Designing a minibinder against the putative N-acetyltransferase YjaB

This site on bacterial YjaB poses a problem of mixed chemistry. Aromatic and aliphatic side chains lie among amides, hydroxyls and charges, spread over helices, strands and loops. A binder has to cover the greasy patches without stranding polar groups that would otherwise bond to water.

Target sequence: MIRSYTPNDIETILNIWLNASVKAHNFIAADFWDSQIDNMRNIYIPNSETYIYEIQSKITGFYSLVDNTLAALFVDPEFQGQGIGKQLLEHAKSQRSPLNLTVYKENVSSYQFYLSQGFHLLKEQSDNHTGHIECLMSTNIKNTHPHP

The starting binder, 93 residues long: KKLYLNETFAAIFRHILRKTLGPEFRFIDSGPAEDKPRGLKGWWFIFEYKGATYLVIVYSDVTFELYRLDDKSTEEEYEELRSKIEEIVKQFR

Predicted structure:
Amino acid sequence: MIRSYTPNDIETILNIWLNASVKAHNFIAADFWDSQIDNMRNIYIPNSETYIYEIQSKITGFYSLVDNTLAALFVDPEFQGQGIGKQLLEHAKSQRSPLNLTVYKENVSSYQFYLSQGFHLLKEQSDNHTGHIECLMSTNIKNTHPHP
Amino acid sequence: KKLYLNETFAAIFRHILRKTLGPEFRFIDSGPAEDKPRGLKGWWFIFEYKGATYLVIVYSDVTFELYRLDDKSTEEEYEELRSKIEEIVKQFR
């Protein structure tokens, strides 16, 4: 179901990333996402820890971590609405504490999803390139535990 | 060629810095930057390396500037670091 990324997965997850990014970000031109494919392939994914959601040998979604940052979480649009994103996120949260991310404020559904999943807004900031507001979010500032 | 400088880029660049520079690297802070006369967007990073503190600014045209923020490094140490940063930045071209 969820497994580690292998290099043979690269073109499939790039297609998922592109399709999902364009769909989720109608306030940003589609050719921006196209222009980033080579960086994703050659730099971002190879320097990330990536996990795959797979159904009967079909890759349906993935997430990527860089240290404590959730740098990517994407589900193939054809498979959205089936709880795959939540399962990927829960797997990511089990791997890192705290877990941090950014999401555009105008991507309301994703922002609300992360709020529902235990993330809190830390601050808003303007994206230098687009002028759109980004939300920096985190699962938590405090450990629930403590000392034995 | 245009490099988008955002929080994802910053996380990746910091990770590559740590991997390349090793245990004597200590990240301090980063944030957006801009060179308005040239219309370049940028991202700045402040870090310690071998006891000295540095500022690197990476720009959207895939160039960079490296500044010493104290006087704790020799010219040779600065040039060695600059060469390593150049190799990192070239990965984004």
């Amino acid at each position: 179901m969820i497994r580690s990324y292998t290099p043979n997965d690269i073109e499939t997850i790039l297609n998922i990333w592109l399709n999902a990014s364009v769909k989720a970000h109608n306030f940003i031109a589609a050719d921006f996402w196209d222009s980033q494919i080579d960086n994703m392939r050659n730099i971002y994914i190879p320097n990330s820890e990536t996990y795959i959601y797979e159904i009967q040998s079909k890759i349906t979604g993935f997430y990527s971590l860089v240290d404590n940052t959730l740098a990517a979480l994407f589900v193939d649009p054809e498979f959205q609405g089936q709880g795959i994103g939540k399962q990927l996120l829960e797997h990511a949260k089990s791997q890192r504490s705290p877990l941090n991310l950014t999401v555009y404020k105008e991507n309301v559904s994703s922002y609300q999803f992360y709020l529902s999943q235990g993330f809190h807004l830390l601050k808003e900031q303007s994206d230098n390139h687009t002028g759109h507001i980004e939300c920096l979010m985190s699962t938590n500032i405090k450990n629930t535990h403590p000392h034995p | 060629k245009k490099l988008y400088l955002n929080e994802t880029f910053a996380a990746i660049f910091r990770h590559i810095l740590r991997k390349t520079l090793g245990p004597e690297f200590r990240f301090i802070d980063s944030g957006p930057a801009e060179d308005k006369p040239r219309g370049l967007k940028g991202w700045w990073f402040i870090f310690e390396y071998k006891g000295a503190t540095y500022l690197v600014i990476v720009y959207s045209d895939v160039t960079f500037e490296l500044y010493r923020l104290d006087d704790k490094s020799t010219e040779e140490e600065y040039e060695e670091l600059r060469s390593k940063i150049e190799e990192i930045v070239k990965q984004f071209r």

All structures and outcomes here are computed predictions, not measurements. Each design makes one or two replacements in the best design so far and is compared with it.

1. Carrying F92W, the binder is predicted to bind better than the starting design. In the binder's second helix, both the old and new rings rest on target Ile43. Elsewhere, the backbone of binder Lys2 gains a hydrogen bond to target Asn39, and binder Thr8 settles against target Ala71. The larger indole may cover Ile43 better or subtly reseat the binder. Trp92 is carried forward.

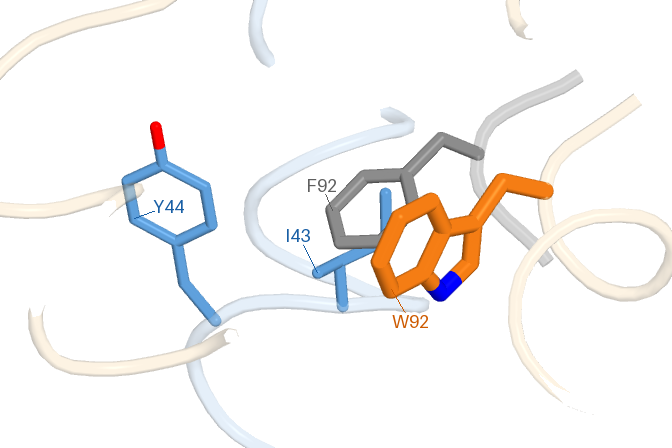
F92W beside target Ile43 and Tyr44, with the old side chain gray, the new one orange and target residues blue. Throughout, dashed lines are the polar contacts of just the one model drawn; some don't hold up in repeat predictions, and the text doesn't count them.

2. The predicted affinity conferred by Y4L with P32E falls far below that of the best design so far. Binder Tyr4, in a loop, hydrogen-bonds to target Tyr104 and Asp127 and lies against Phe32, Gln36, His129 and Thr130. Leucine keeps only Phe32, His129 and a backbone bond to Tyr44. Binder position 32, in the first strand, grazes the target either way, while binder Glu7 and His15 lose hydrogen bonds. Removing the hydroxyl is a plausible cause, though P32E may contribute. Neither replacement is kept.

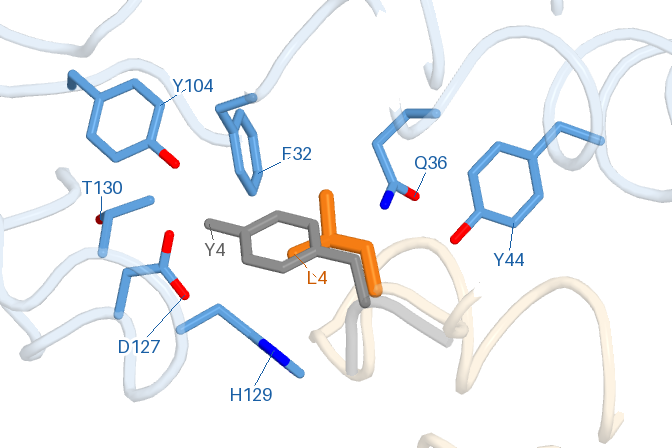
Y4L among target Phe32, Gln36, Tyr104, Asp127 and His129.

3. With I12Y and K41N, interaction with the target is predicted to be favoured. In the binder's first helix, Tyr12 keeps isoleucine's contacts with target Tyr44, Asn47 and Val66, reaches Ala71, and hydrogen-bonds to Ser48. Binder Asn41, in the second strand, still touches target His129 but gives up lysine's contact with Asn128. A ring tipped with a hydroxyl seems well matched to this partly polar patch, but the two effects cannot be separated. Both are carried forward.

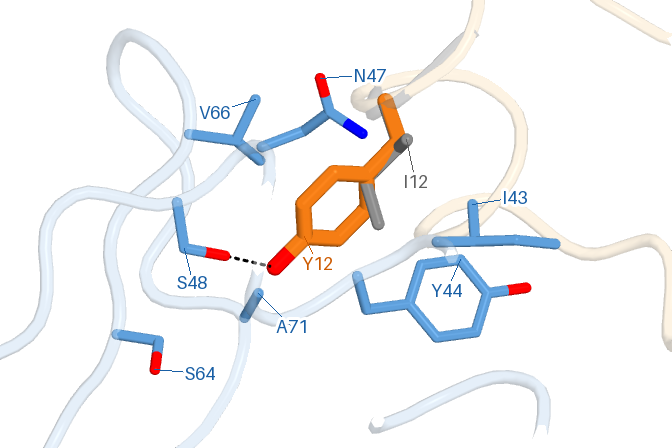
I12Y with target Tyr44, Asn47, Ser48, Val66 and Ala71.

4. T8V appears inconsequential for predicted binding. Binder Thr8, in the first helix, only brushes target Ala71 and Thr102. Valine, similar in shape but with a methyl for the hydroxyl, sits more closely against Ala71. That small nonpolar contact seems to add little, and threonine stays.

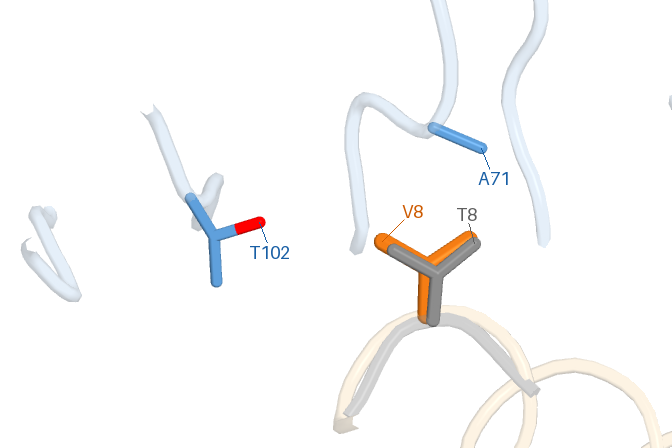
T8V near target Ala71 and Thr102.

5. The modelled interface for E7Q with F9M is likely worse than that of the best design so far. Both lie in the binder's first helix. Glu7 hydrogen-bonds to target Gln125, whereas neutral Gln7 merely rests on Thr102. Binder position 9 hardly reaches target Tyr44 with either side chain. Binder Gln91 and Trp92 gain contacts, and Lys2 loses its backbone bond. Giving up the carboxylate, a strong hydrogen-bond acceptor, may be the main cost. Both replacements are dropped.

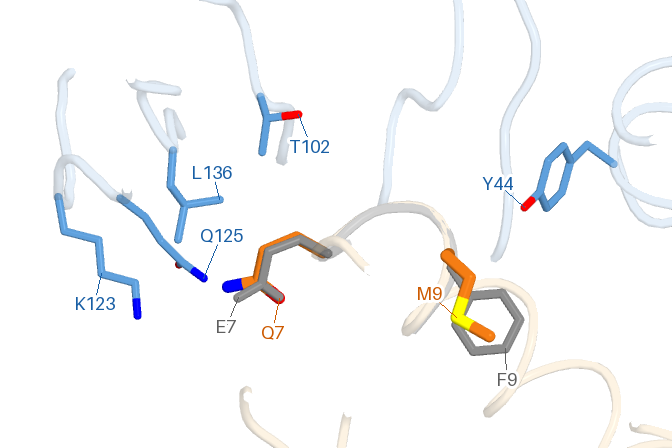
E7Q and F9M with target Tyr44, Thr102, Lys123 and Gln125.

6. Carrying T8V and Q91M, the binder is expected to bind better than the best design so far. Binder Val8 only skims target Ala71 and Thr102, as threonine does. In the binder's second helix, Gln91 has no stable partner, but Met91 lies against target Ile43. Neighbouring Trp92 now touches and hydrogen-bonds to target Tyr44, although binder Lys2 loses its backbone bond. Since T8V alone changes little, nonpolar contact from methionine is the likelier source of the gain, perhaps in combination with valine. Both are carried forward.

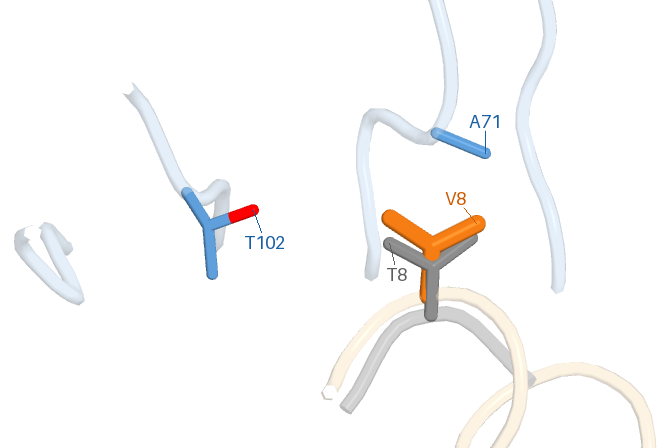
T8V beside target Ala71 and Thr102.

7. The predicted affinity conferred by Y4Q roughly equals that of the best design so far. In the binder's loop, glutamine preserves tyrosine's hydrogen bonds to target Tyr104 and Asp127 and its contact with Phe32, but loses the packing against Gln36, Asp127 and His129. Binder Leu5 lets go of target His129, while binder Asn6 bonds to target Glu134 and binder Glu7 forms a salt bridge with target Lys123. Set beside design 2, this suggests that hydrogen bonding matters more here than the ring, though the new contacts may also compensate. Tyr4 stays.

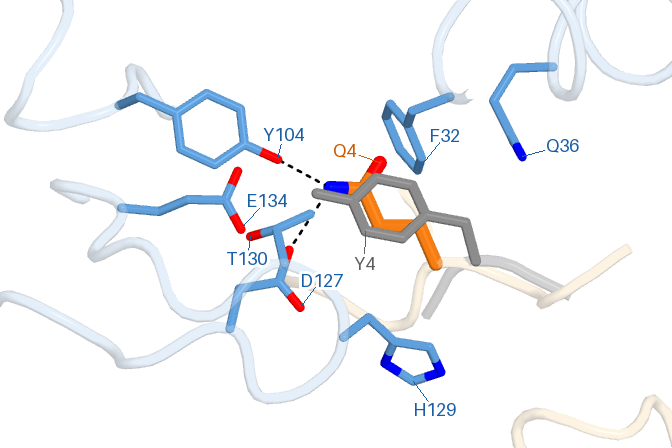
Y4Q among target Phe32, Gln36, Tyr104, Asp127 and His129.

8. With R14Y and N41H, interaction with the target is predicted to be disfavoured. Binder Arg14, in the first helix, is only just within reach of target Thr69, and tyrosine instead meets Pro148 at the target's C-terminus. Binder His41 adds target Asn128 to the existing contact with His129. Contacts increase, so they do not explain the decline. Neither replacement is kept.

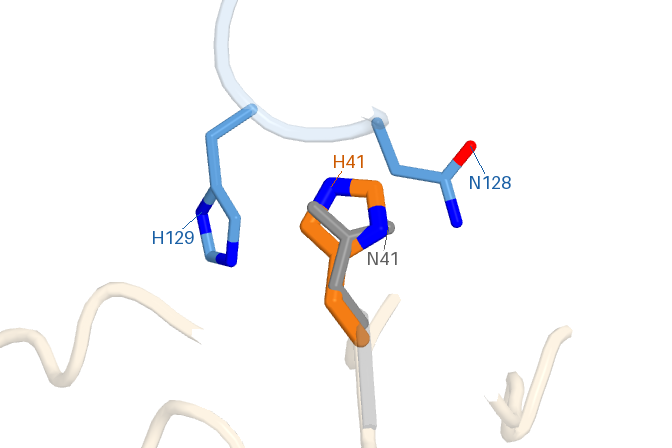
N41H next to target Asn128 and His129.

9. F9Q with M91Q appears to leave predicted binding about the same. Binder Gln9 lies closer against target Tyr44 than phenylalanine does, and binder Gln91 maintains methionine's contact with target Ile43. Elsewhere, hydrogen bonds form to target Asn39 and Glu134, while some packing on His129 and Thr69 is lost. Methionine therefore seems dispensable in this setting, which tempers the reading of design 6. The best design so far is unchanged.

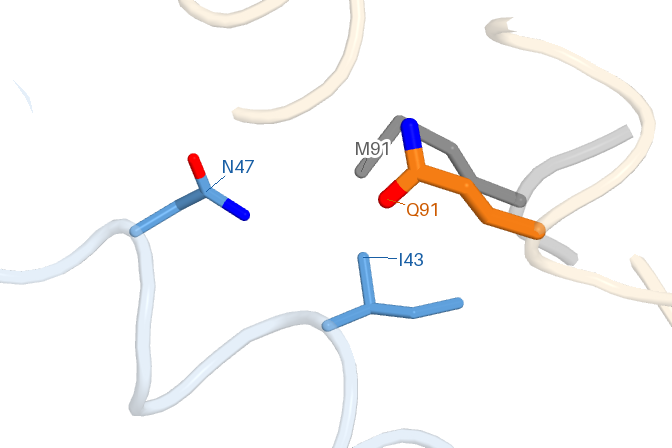
M91Q near target Ile43 and Asn47.

10. The modelled interface for E7G is likely worse than that of the best design so far. Binder Glu7 rests on target Thr102 and hydrogen-bonds to Gln125; glycine offers only a backbone bond to Glu134. This lone replacement shows that the predictions prefer glutamate here, probably for its contacts and perhaps also because glycine tends to destabilize helices. Glu7 stays.

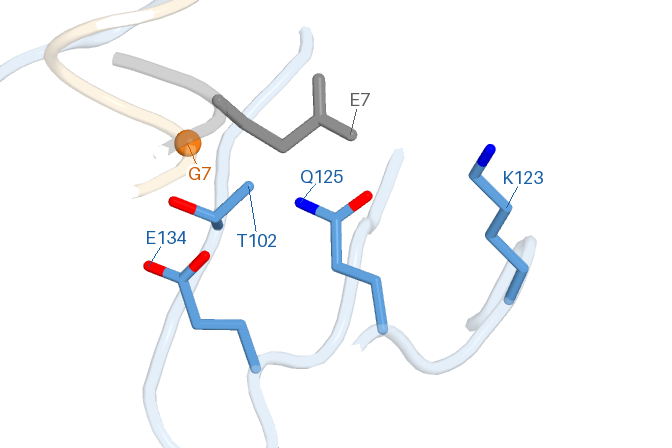
E7G with target Thr102, Lys123, Gln125 and Glu134.

11. Carrying L5M and I16L, the binder is predicted to bind worse than the best design so far. In the binder's loop, Met5 keeps leucine's packing and backbone hydrogen bond with target His129. In the first helix, Leu16 largely loses isoleucine's contact with target Asn47, and binder Tyr4 slips off target Gln36. Even conservative replacements alter shape, which may loosen the fit here. Both are discarded.

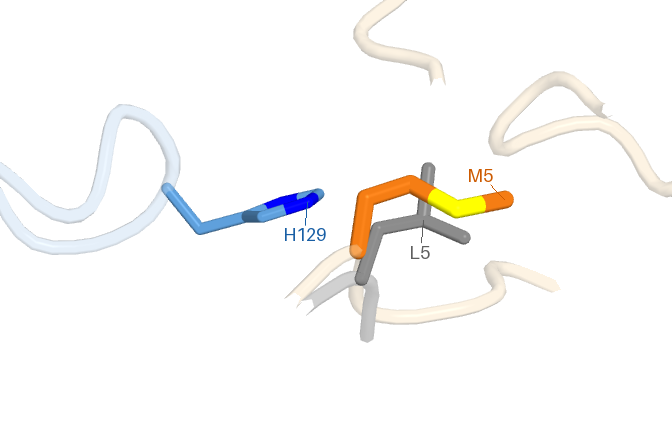
L5M against target His129.

12. The expected affinity conferred by A11W with W92F trails that of the best design so far by a wide margin. Binder Ala11, in the first helix, touches target Thr69, and tryptophan spreads onto Ala71 and Thr102 as well. Binder Glu7 loses its contact with Thr102, and Leu5 its packing on target His129. Binder Phe92 still covers target Ile43 and Tyr44 but lacks the indole NH to bond with Tyr44. Crowding at position 11 and this lost bond may both contribute. Neither replacement is kept.

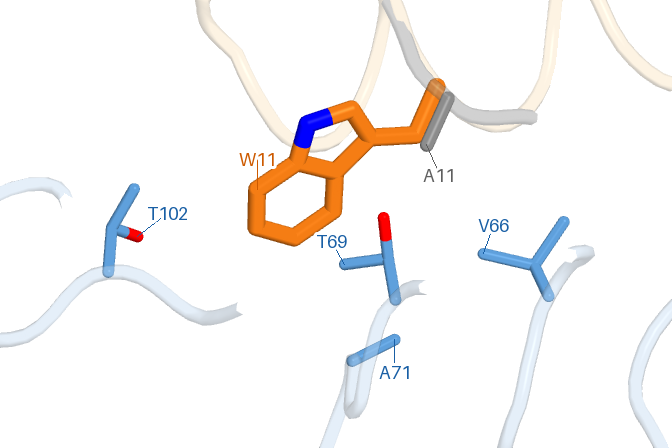
A11W over target Val66, Thr69, Ala71 and Thr102.

13. With E7K and N41P, interaction with the target is predicted to be strongly disfavoured. Binder Lys7 lies along target Thr102, Gln125 and Leu136, but loses the hydrogen bond to Gln125 and brings a positive charge close to target Lys123. Binder Pro41 still touches target His129, though proline removes a backbone NH from a strand. Repulsion and backbone strain are both plausible costs, and both replacements are dropped.

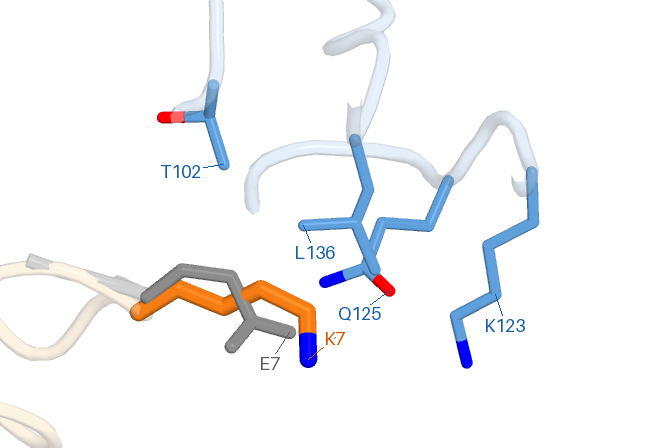
E7K among target Thr102, Lys123, Gln125 and Leu136.

14. E7P with A11Y appears highly detrimental to predicted binding. Binder Pro7 touches target Glu134, abandons Thr102 and Gln125, and may distort the first helix. Binder Tyr11, for all its bulk, finds only alanine's partner, target Thr69. Both designs with a ring at position 11 fare far worse, although each carries another suspect replacement. Glu7 and Ala11 stay.

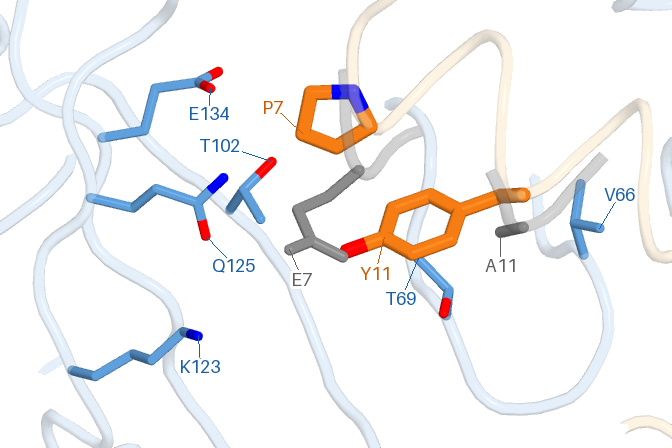
A11Y and E7P with target Val66, Thr69, Thr102, Gln125 and Glu134.

15. The modelled interface for L3V with Y12Q is likely far worse than that of the best design so far. Binder position 3, in a loop, is marginal to the interface with either side chain. Binder Gln12 still contacts target Tyr44, Asn47 and Val66, but loses Ala71 and trades the hydrogen bond with Ser48 for one with the Tyr44 backbone. Together with design 3, this points to the value of tyrosine's breadth and reach, though L3V may share responsibility. Neither is kept.

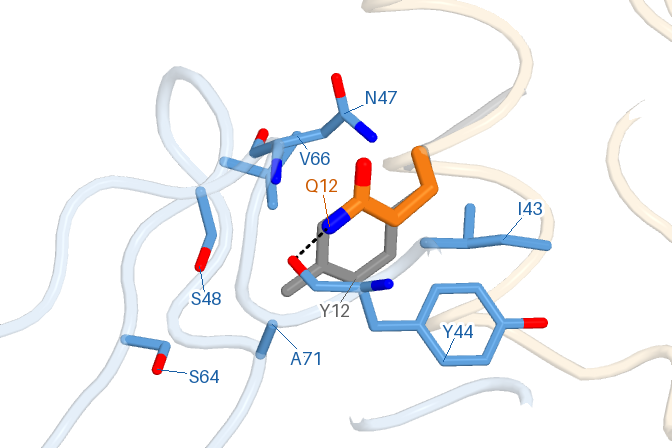
Y12Q with target Tyr44, Asn47, Ser48, Val66 and Ala71.

The overall best is design 6, which combines T8V, I12Y, K41N, Q91M and F92W. Its interface is modelled with confidence, and it is predicted to bind far better than the starting design.

Final binder sequence: KKLYLNEVFAAYFRHILRKTLGPEFRFIDSGPAEDKPRGLNGWWFIFEYKGATYLVIVYSDVTFELYRLDDKSTEEEYEELRSKIEEIVKMWR

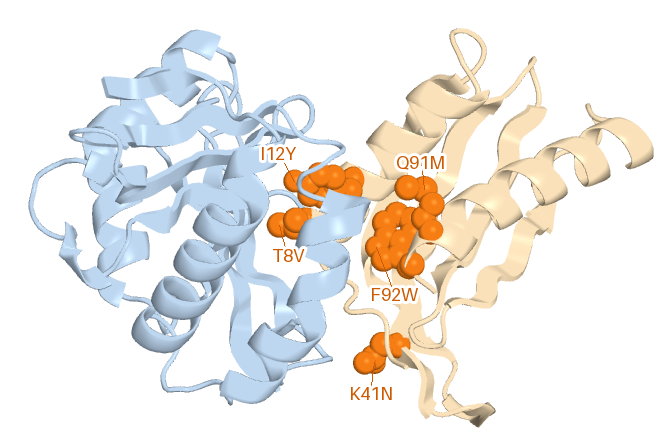
The final complex, with the target pale blue, the binder pale orange and side chains that differ from the start as orange spheres.

Against this target, the predictions favour side chains that both pack and hydrogen-bond. Binder Tyr12 covers target Tyr44, Asn47, Val66 and Ala71 while bonding to Ser48, and binder Trp92 covers target Ile43 and bonds to Tyr44. Binder position 4 seems to need a polar tip, from tyrosine or glutamine, for target Tyr104 and Asp127. At binder position 7, glutamate is preferred, bonding to target Gln125 near positive Lys123.

Supporting contacts, not tested individually, come from binder Leu5 and Asn41 on target His129, binder Ile16 on target Asn47, and binder His15 and Arg18 on target Asp67, the arginine through a salt bridge. Binder positions 8, 9 and 91 look more permissive. The predictions argue against glycine at binder position 7 and, with less certainty because the replacements come in pairs, against lysine, proline or glutamine there, leucine at 4, bulky rings at 11, glutamine at 12 and proline at 41.